# Binding a strand surface and its loops on ribosomal protein bL21

A surface built from β-strands poses a mixed chemical problem. Its nonpolar side chains favor burial, but the backbone groups and charges among them give up water reluctantly unless another partner takes its place. The site considered here, on large ribosomal subunit protein bL21, has strands bearing valine, leucine, isoleucine and lysine, bordered by loops containing glycine, threonine and aspartate.

Target sequence: MKKAVITTGGKQYIVAEGDTLQVELLSEDKTVTFEPLLVIDGDKTLVGTPVVTGAKVTAKVDEQDVKTDKVVSIRYKAKKRVHKTRGHRQRKTTITISKIV

Starting binder sequence: GELEDSPEEVARMRRVMDRVFAEHGADRMLAAARRGDDERAIRLILNIRARLSRKLDPRAPAFARIMEEIVDAIRREAR

Predicted structure:
Amino acid sequence: MKKAVITTGGKQYIVAEGDTLQVELLSEDKTVTFEPLLVIDGDKTLVGTPVVTGAKVTAKVDEQDVKTDKVVSIRYKAKKRVHKTRGHRQRKTTITISKIV
Amino acid sequence: GELEDSPEEVARMRRVMDRVFAEHGADRMLAAARRGDDERAIRLILNIRARLSRKLDPRAPAFARIMEEIVDAIRREAR
């Protein structure tokens, strides 16, 4: 199965064709294309320096502007109150990977 | 062209990469590949690339090729 690593919004994602994922908000509303950092295609590995020249990951934009809630991290330490509030709305884009070439 | 790596530079790059893989990733990558843990194997590849980029010029023509050869050999061994 072919997999690739893409970077967008300062984050990296390992993807395969058919995967649906949420990424940082994109401006595109139909399709988006990424230059991958790494492609694994069967037994072959393609390493980017920094991107794999000639490779492309194409995704369909399923929902361009999704408001999501962060998981509130109430604590750590066992019973301590932690401070993570829900007050920050994050805007994400849902995409489905259509092609890795 | 004049930007191609010399045979001596290729040999040096190979030695550095062999050492970094041996010290920082080859056994772990092989184990991850044998478990089918693609995410772990991929993360190891990216981490090793970052280490190599501090020791070698990743824009050198042979960099990607040599690294790809080493990774592919490890993945073949895992089968």

The binder is a helical miniprotein of 79 residues that meets the target mainly through helices 3 and 4. All structures and effects here are computed rather than measured, with each outcome resting on a model's rating of the interface. Each variant is made from the best design so far, called the incumbent, and compared with it. Residues belong to the binder unless marked as the target's.

## Around target Met1 and Lys3

The first variant combines Glu39→Asp and Ile48→Val in helix 3 with Ala60→His in a loop, and it is predicted to boost binding. Glu39 rests against target Ile14. Asp39, shorter by a methylene group, keeps that contact and adds a salt bridge to target Lys3. Nearby, Asp38 stops packing against target Lys3, and Ile42 against target Leu38. Positions 48 and 60 have no lasting contact before or after. The salt bridge is a plausible cause, although this variant cannot separate the edits. All three are carried forward.

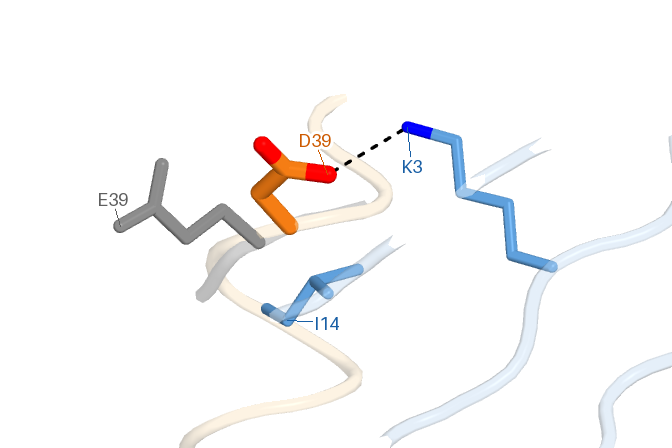
Glu39→Asp beside target Lys3 and Ile14, with the old side chain in gray, the new one in orange and target residues in blue. The close-ups each come from a single predicted structure, whose polar contacts are dashed; only those that persist from model to model count as bonds in the text.

The reverse edit alone, Asp39→Glu, is predicted to diminish binding. Glutamate still touches target Ile14 but loses the salt bridge to target Lys3. Asp38 and Ile42 regain their earlier packing, while Asp38 leaves target Met1. This comparison isolates position 39: the charge is the same, so the shorter side chain probably places it better. The incumbent keeps Asp39.

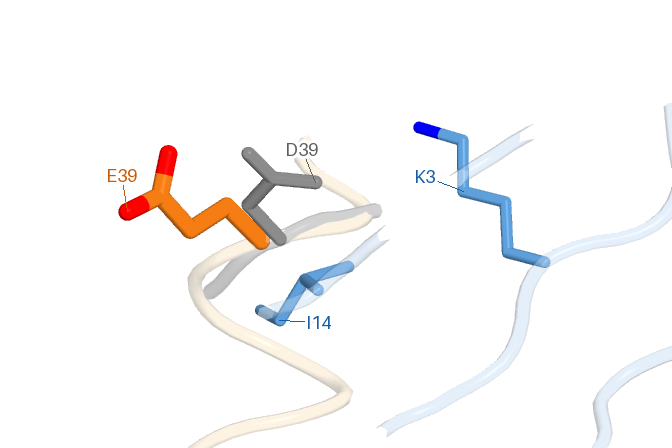
Asp39→Glu with target Lys3 and Ile14.

In helix 2, Ala33→Leu is predicted to boost binding. Alanine makes no stable contact, and the longer leucine only grazes target Met1. Over in helix 4, Arg75 gains a hydrogen bond to target Thr45. Extra nonpolar cover or a small shift in how the binder sits might contribute, but so light a touch does not settle the cause. Leu33 joins the incumbent.

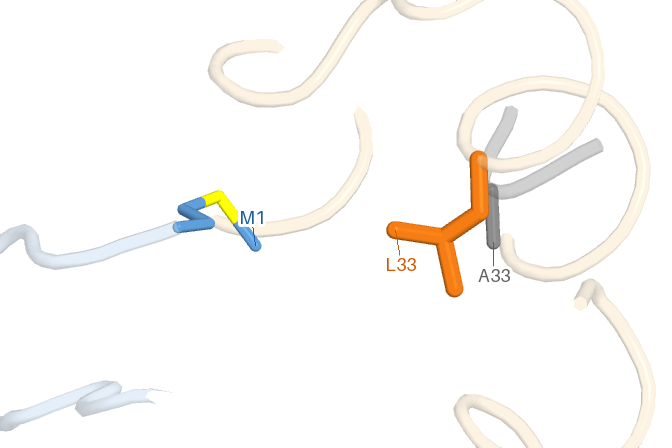
Ala33→Leu near target Met1.

## Helix 3 over target Ile14 and Ile40

Arg43→Ile, in helix 3, leaves predicted binding about the same. Both side chains lie against target Ile14. The aliphatic stem of arginine can serve as a nonpolar surface, which may be why isoleucine can stand in for it despite the lost charge. Arg43 stays.

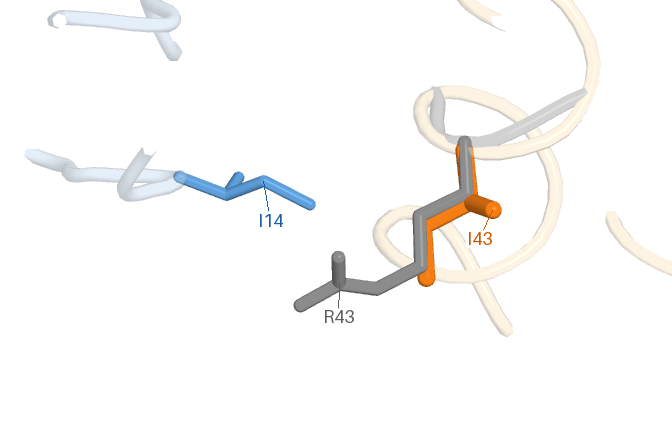
Arg43→Ile beside target Ile14.

Together, Ile42→Trp and Arg43→Tyr in helix 3 and Pro58→Gln in the following loop are predicted to diminish binding sharply. Ile42 fits among target Lys3, Ile14 and Ile40, whereas tryptophan keeps only the isoleucine contacts. Tyr43 still meets target Ile14. Gln58 remains against target Thr49 but lacks the hydrogen bond that the Pro58 backbone makes to it, and Asp38 loses target Met1. The rings may be too bulky, or the loop may need proline's rigidity, and these possibilities cannot be separated here. The incumbent stands.

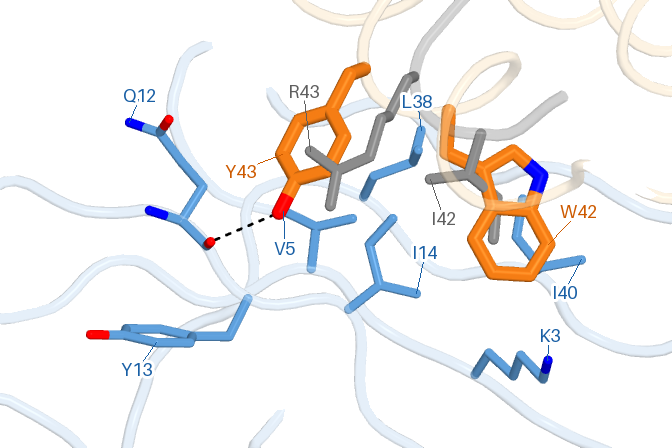
Ile42→Trp and Arg43→Tyr with target residues including Lys3, Ile14 and Ile40.

The next variant carries Ile42→Tyr, Phe63→Leu in helix 4 and Arg79→Glu at the C-terminus, and is predicted to diminish binding greatly. Like tryptophan, Tyr42 touches target Ile14 and Ile40 but not target Lys3. Leu63 preserves the contact with target Thr49, although Pro58 no longer packs there and Asp38 leaves target Met1. Glu79 replaces a salt bridge to target Asp43 with a close approach of like charges. Both poor fit and repulsion are reasonable suspects. None of these edits is kept.

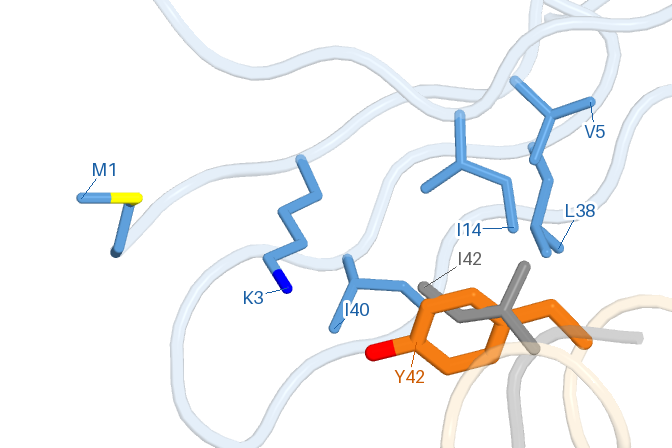
Ile42→Tyr amid target residues including Met1, Lys3, Ile14 and Ile40.

On its own, Asp39→Val is predicted to diminish binding by a wide margin. Valine maintains the contact with target Ile14 but cannot pair with target Lys3. Asp38 takes up a salt bridge to that lysine while losing target Met1, and Asp72 gains contact with target Lys44. The substitute bridge apparently does not compensate. Taken with the glutamate variant, this suggests that both charge and placement matter at position 39, which remains aspartate.

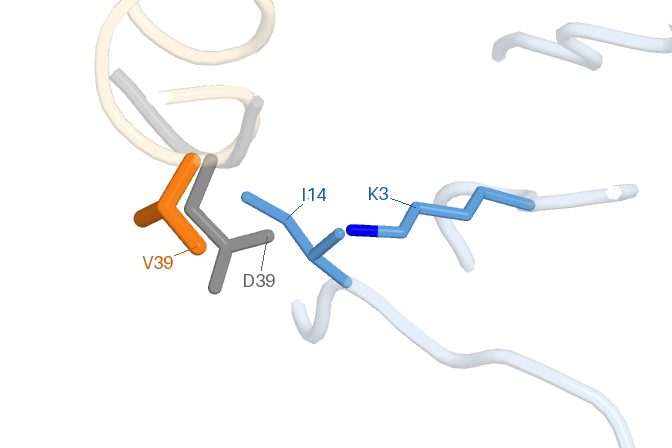
Asp39→Val next to target Lys3 and Ile14.

## The target's strands and adjoining loops

Shortening a helix 4 side chain with Glu68→Asp is predicted to diminish binding severely. Glu68 lies along target Thr45, Leu46 and Val47 and forms a hydrogen bond to the backbone of that valine. Aspartate keeps the hydrogen bond but packs only against target Leu46. The extra methylene of glutamate therefore seems valuable for covering the strand. The preference is opposite to that at position 39, so the choice between these acids depends on local geometry. Glu68 is retained.

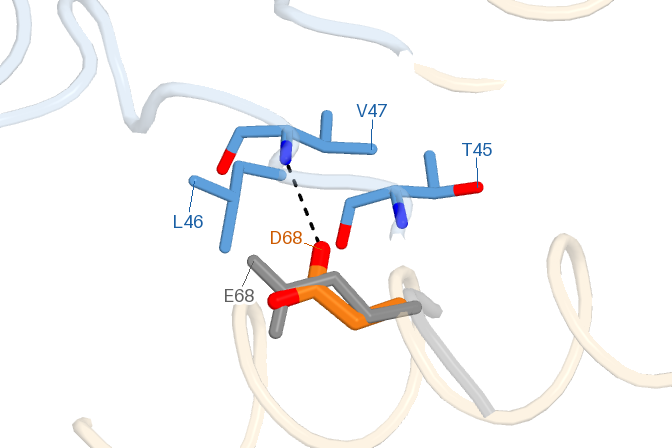
Glu68→Asp along target Thr45, Leu46 and Val47.

Pairing Ile42→Tyr with Arg79→Gln is predicted to diminish binding steeply. Tyr42 touches target Val5, Ile14 and Ile40 but gives up target Lys3, whose salt bridge passes from Asp39 to Asp38. Asp38 loses target Met1, while Leu46 gains target Leu37 and Asp72 gains target Lys44. Gln79 has no lasting contact in place of the bridge to target Asp43. Because a large loss occurs without like charges at position 79, suspicion of the ring at position 42 grows, though it is not isolated. The incumbent is unchanged.

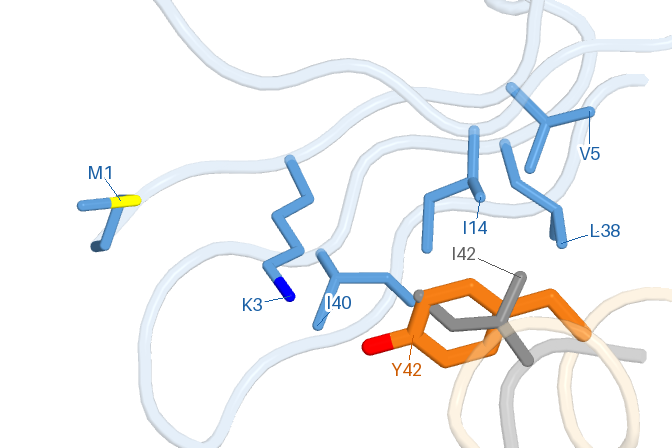
Ile42→Tyr with target residues including Lys3, Val5, Ile14 and Ile40.

A variant with Ala26→Arg in helix 2 and Ser53→Phe in helix 3 is predicted to boost binding. Position 26 has no stable contact with either side chain. Ser53 has none either, but phenylalanine reaches the target's loop and rests on target Thr49, while the backbone hydrogen bond from Pro58 to that threonine disappears. A ring covering the threonine is the more visible explanation, although an indirect effect of Arg26 cannot be excluded. Both edits enter the incumbent.

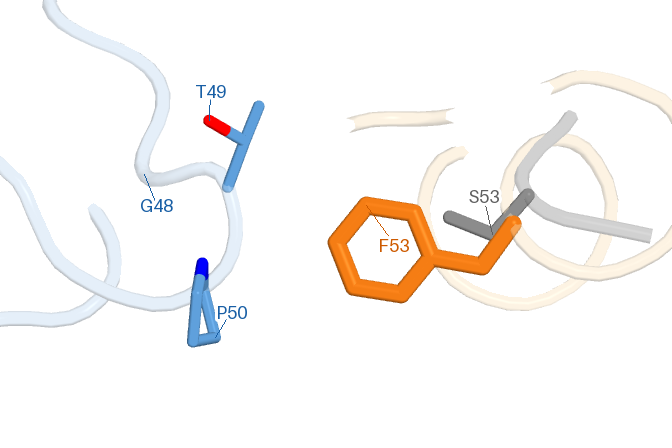
Ser53→Phe beside target Gly48, Thr49 and Pro50.

With Ala64→Gln in helix 4, predicted binding holds about steady. Alanine only brushes target Val47 and Thr49, whereas glutamine packs against the valine and hydrogen-bonds to its backbone. An added hydrogen bond need not bring a net gain, perhaps because ordering a flexible side chain and removing its water cost about as much. Ala64 stays.

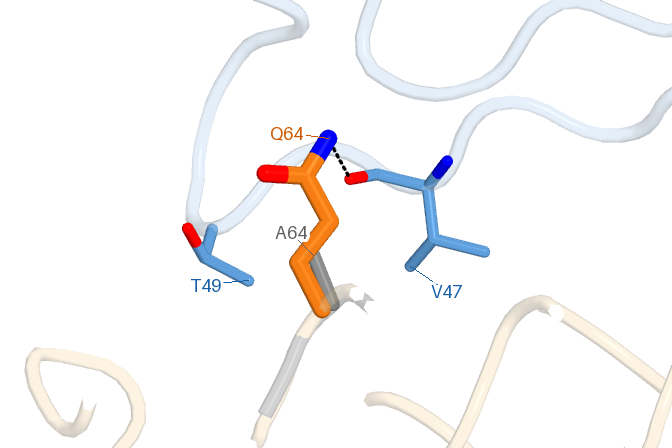
Ala64→Gln near target Val47 and Thr49.

Arg49→Lys, in helix 3, is predicted to leave binding essentially unchanged. Arginine lies against target Val47 and hydrogen-bonds to the backbone of target Gly48 and Pro50. Lysine does the same and also reaches the backbone of target Leu37. Each offers an aliphatic stem ending in a donor for carbonyl oxygens, which may be what this position requires. The incumbent keeps arginine.

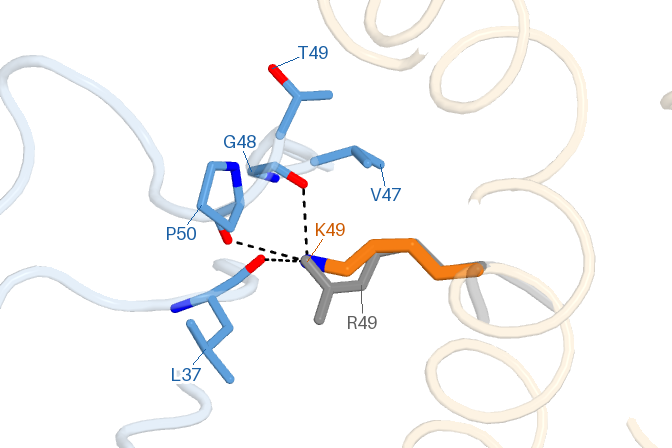
Arg49→Lys with target Leu37 and the target segment from Val47 to Pro50.

## Helix 4, the C-terminus and their helix 3 neighbors

At the C-terminus, Arg79→Tyr makes little difference to predicted binding. The salt bridge to target Asp43 is lost, and tyrosine finds no consistent partner. An ion pair at a chain end may be too mobile and well solvated to contribute much. The edit is not adopted.

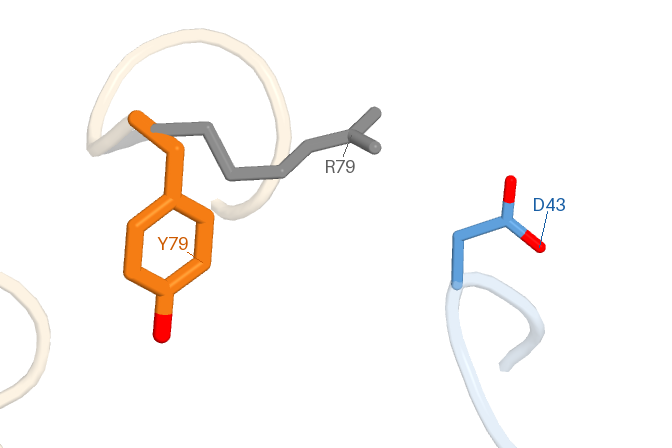
Arg79→Tyr near target Asp43.

Asp38→Tyr and Arg43→Tyr in helix 3, combined with Ala64→Tyr in helix 4, are predicted to diminish binding drastically. Tyr38 touches target Met1 as aspartate does, Tyr43 has only a faint contact with target Ile14 where arginine packs, and Tyr64 skims target Val47 and Thr49 much like alanine. These modest changes do not explain so large a loss, and no single edit can be blamed. The incumbent remains.

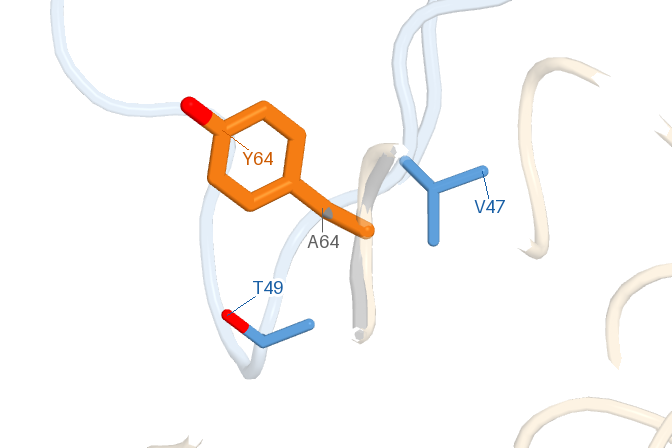
Ala64→Tyr beside target Val47 and Thr49.

Within helix 4, Ala64→Ser plus Met67→Asp is predicted to diminish binding. Serine keeps alanine's glancing contacts with target Val47 and Thr49. Asp67 still meets target Val47, but it puts a carboxylate where methionine offers a nonpolar surface. Since position 64 tolerates polar glutamine, the charge against valine is the likelier cause, though the edits are not tested separately. Neither is carried forward.

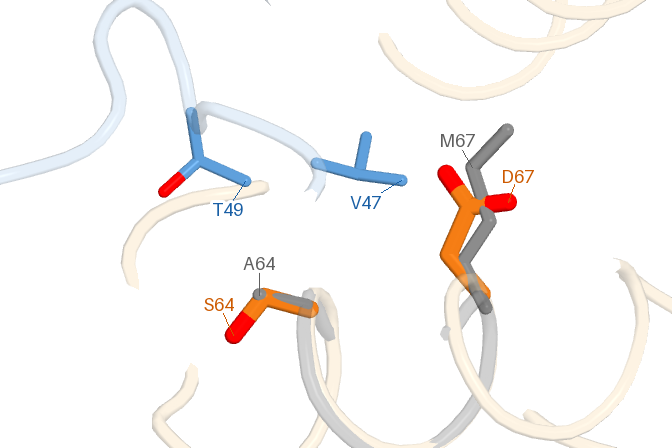
Ala64→Ser and Met67→Asp with target Val47 and Thr49.

Combining Phe53→Tyr in helix 3 with Val71→Leu and Arg75→Phe in helix 4 is predicted to diminish binding. Tyr53 exchanges packing against target Thr49 for a hydrogen bond to the backbone of target Gly48. Leu71, like valine, touches target Thr45. Phe75 lies against target Met1, Ile40 and Thr45, but cannot supply arginine's hydrogen bonds to target Thr45 and to the backbone of target Gly42 and Asp43. Leu46 also loses target Leu38, and Arg49 loses target Val47. The new nonpolar contacts may not repay these losses, though each edit's share is unknown. The variant is set aside.

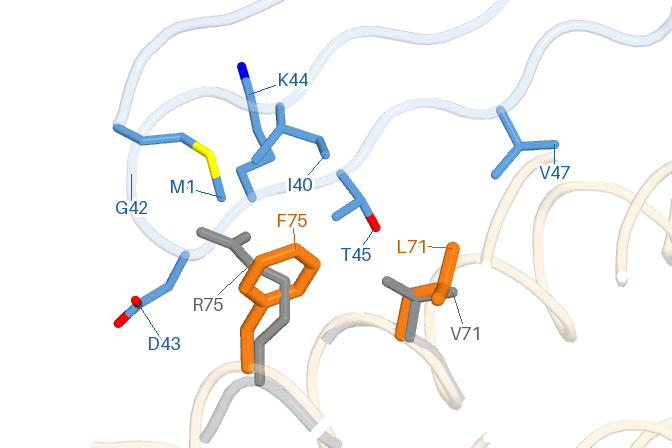
Arg75→Phe and Val71→Leu with target residues including Met1, Ile40, Gly42, Asp43 and Thr45.

After Arg79→Asn, predicted binding is much as before. The short, neutral side chain gives up the terminal bridge to target Asp43 and makes no lasting contact. This agrees with the tyrosine result and points toward Tyr42 as the main liability in its earlier pairing with Gln79. Arg79 stays.

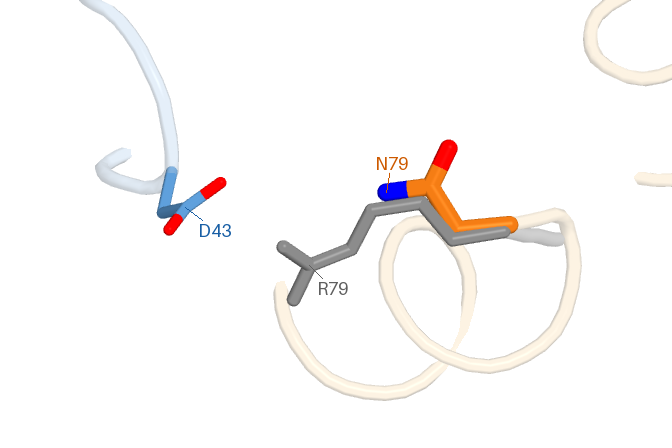
Arg79→Asn beside target Asp43.

In helix 3, Leu46→Phe is predicted neither to boost nor to diminish binding appreciably. Leucine contacts target Val5 and Leu38, while phenylalanine contacts target Val5, Gln12 and Leu37. Arg49 also stops packing against target Val47. The gains and losses seem to balance, suggesting room for either nonpolar shape. Leu46 is retained.

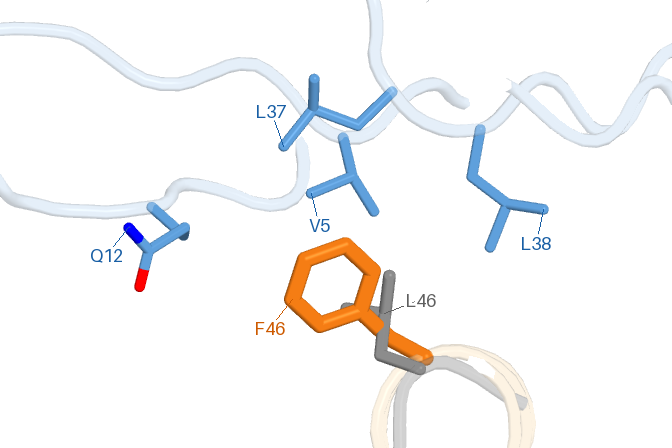
Leu46→Phe among target Val5, Gln12, Leu37 and Leu38.

## The interface as a whole

The best design overall differs from the start by Ala26→Arg, Ala33→Leu, Glu39→Asp, Ile48→Val, Ser53→Phe and Ala60→His. Together these edits are predicted to boost binding greatly, and the interface is modelled with confidence.

Final binder sequence: GELEDSPEEVARMRRVMDRVFAEHGRDRMLAALRRGDDDRAIRLILNVRARLFRKLDPRHPAFARIMEEIVDAIRREAR

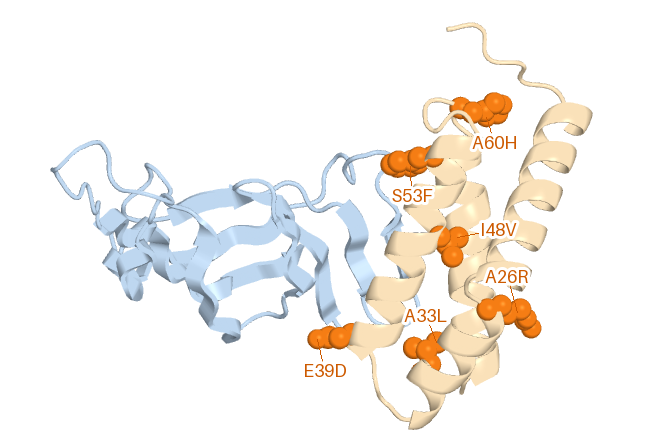
The whole final complex, with the target in pale blue, the binder in pale orange and side chains that differ from the start as orange spheres.

On helix 3, the predictions favor aspartate at position 39 to pair with target Lys3, isoleucine at 42 against target Ile14 and Ile40, and leucine or phenylalanine at 46 over target Val5. Either arginine or lysine at 49 serves the target's loop backbone. Phenylalanine at 53 over target Thr49 is favored in company with Arg26, and leucine is favored over alanine at position 33 in helix 2.

On helix 4, the clearest predicted preference is for glutamate at 68, long enough to lie along the target's strand while bonding to its backbone. Combined edits suggest keeping nonpolar methionine at 67 and hydrogen-bonding arginine at 75. Asp72 also bonds to target Thr45, but is untested.

The predictions argue against glutamate or valine at 39 and aspartate at 68. Less directly, they disfavor large aromatic rings at 42, a negative charge at 67, and tyrosines at 38, 43 and 64 together. Position 79 tolerates losing its salt bridge, although an acid there, facing target Asp43, remains suspect.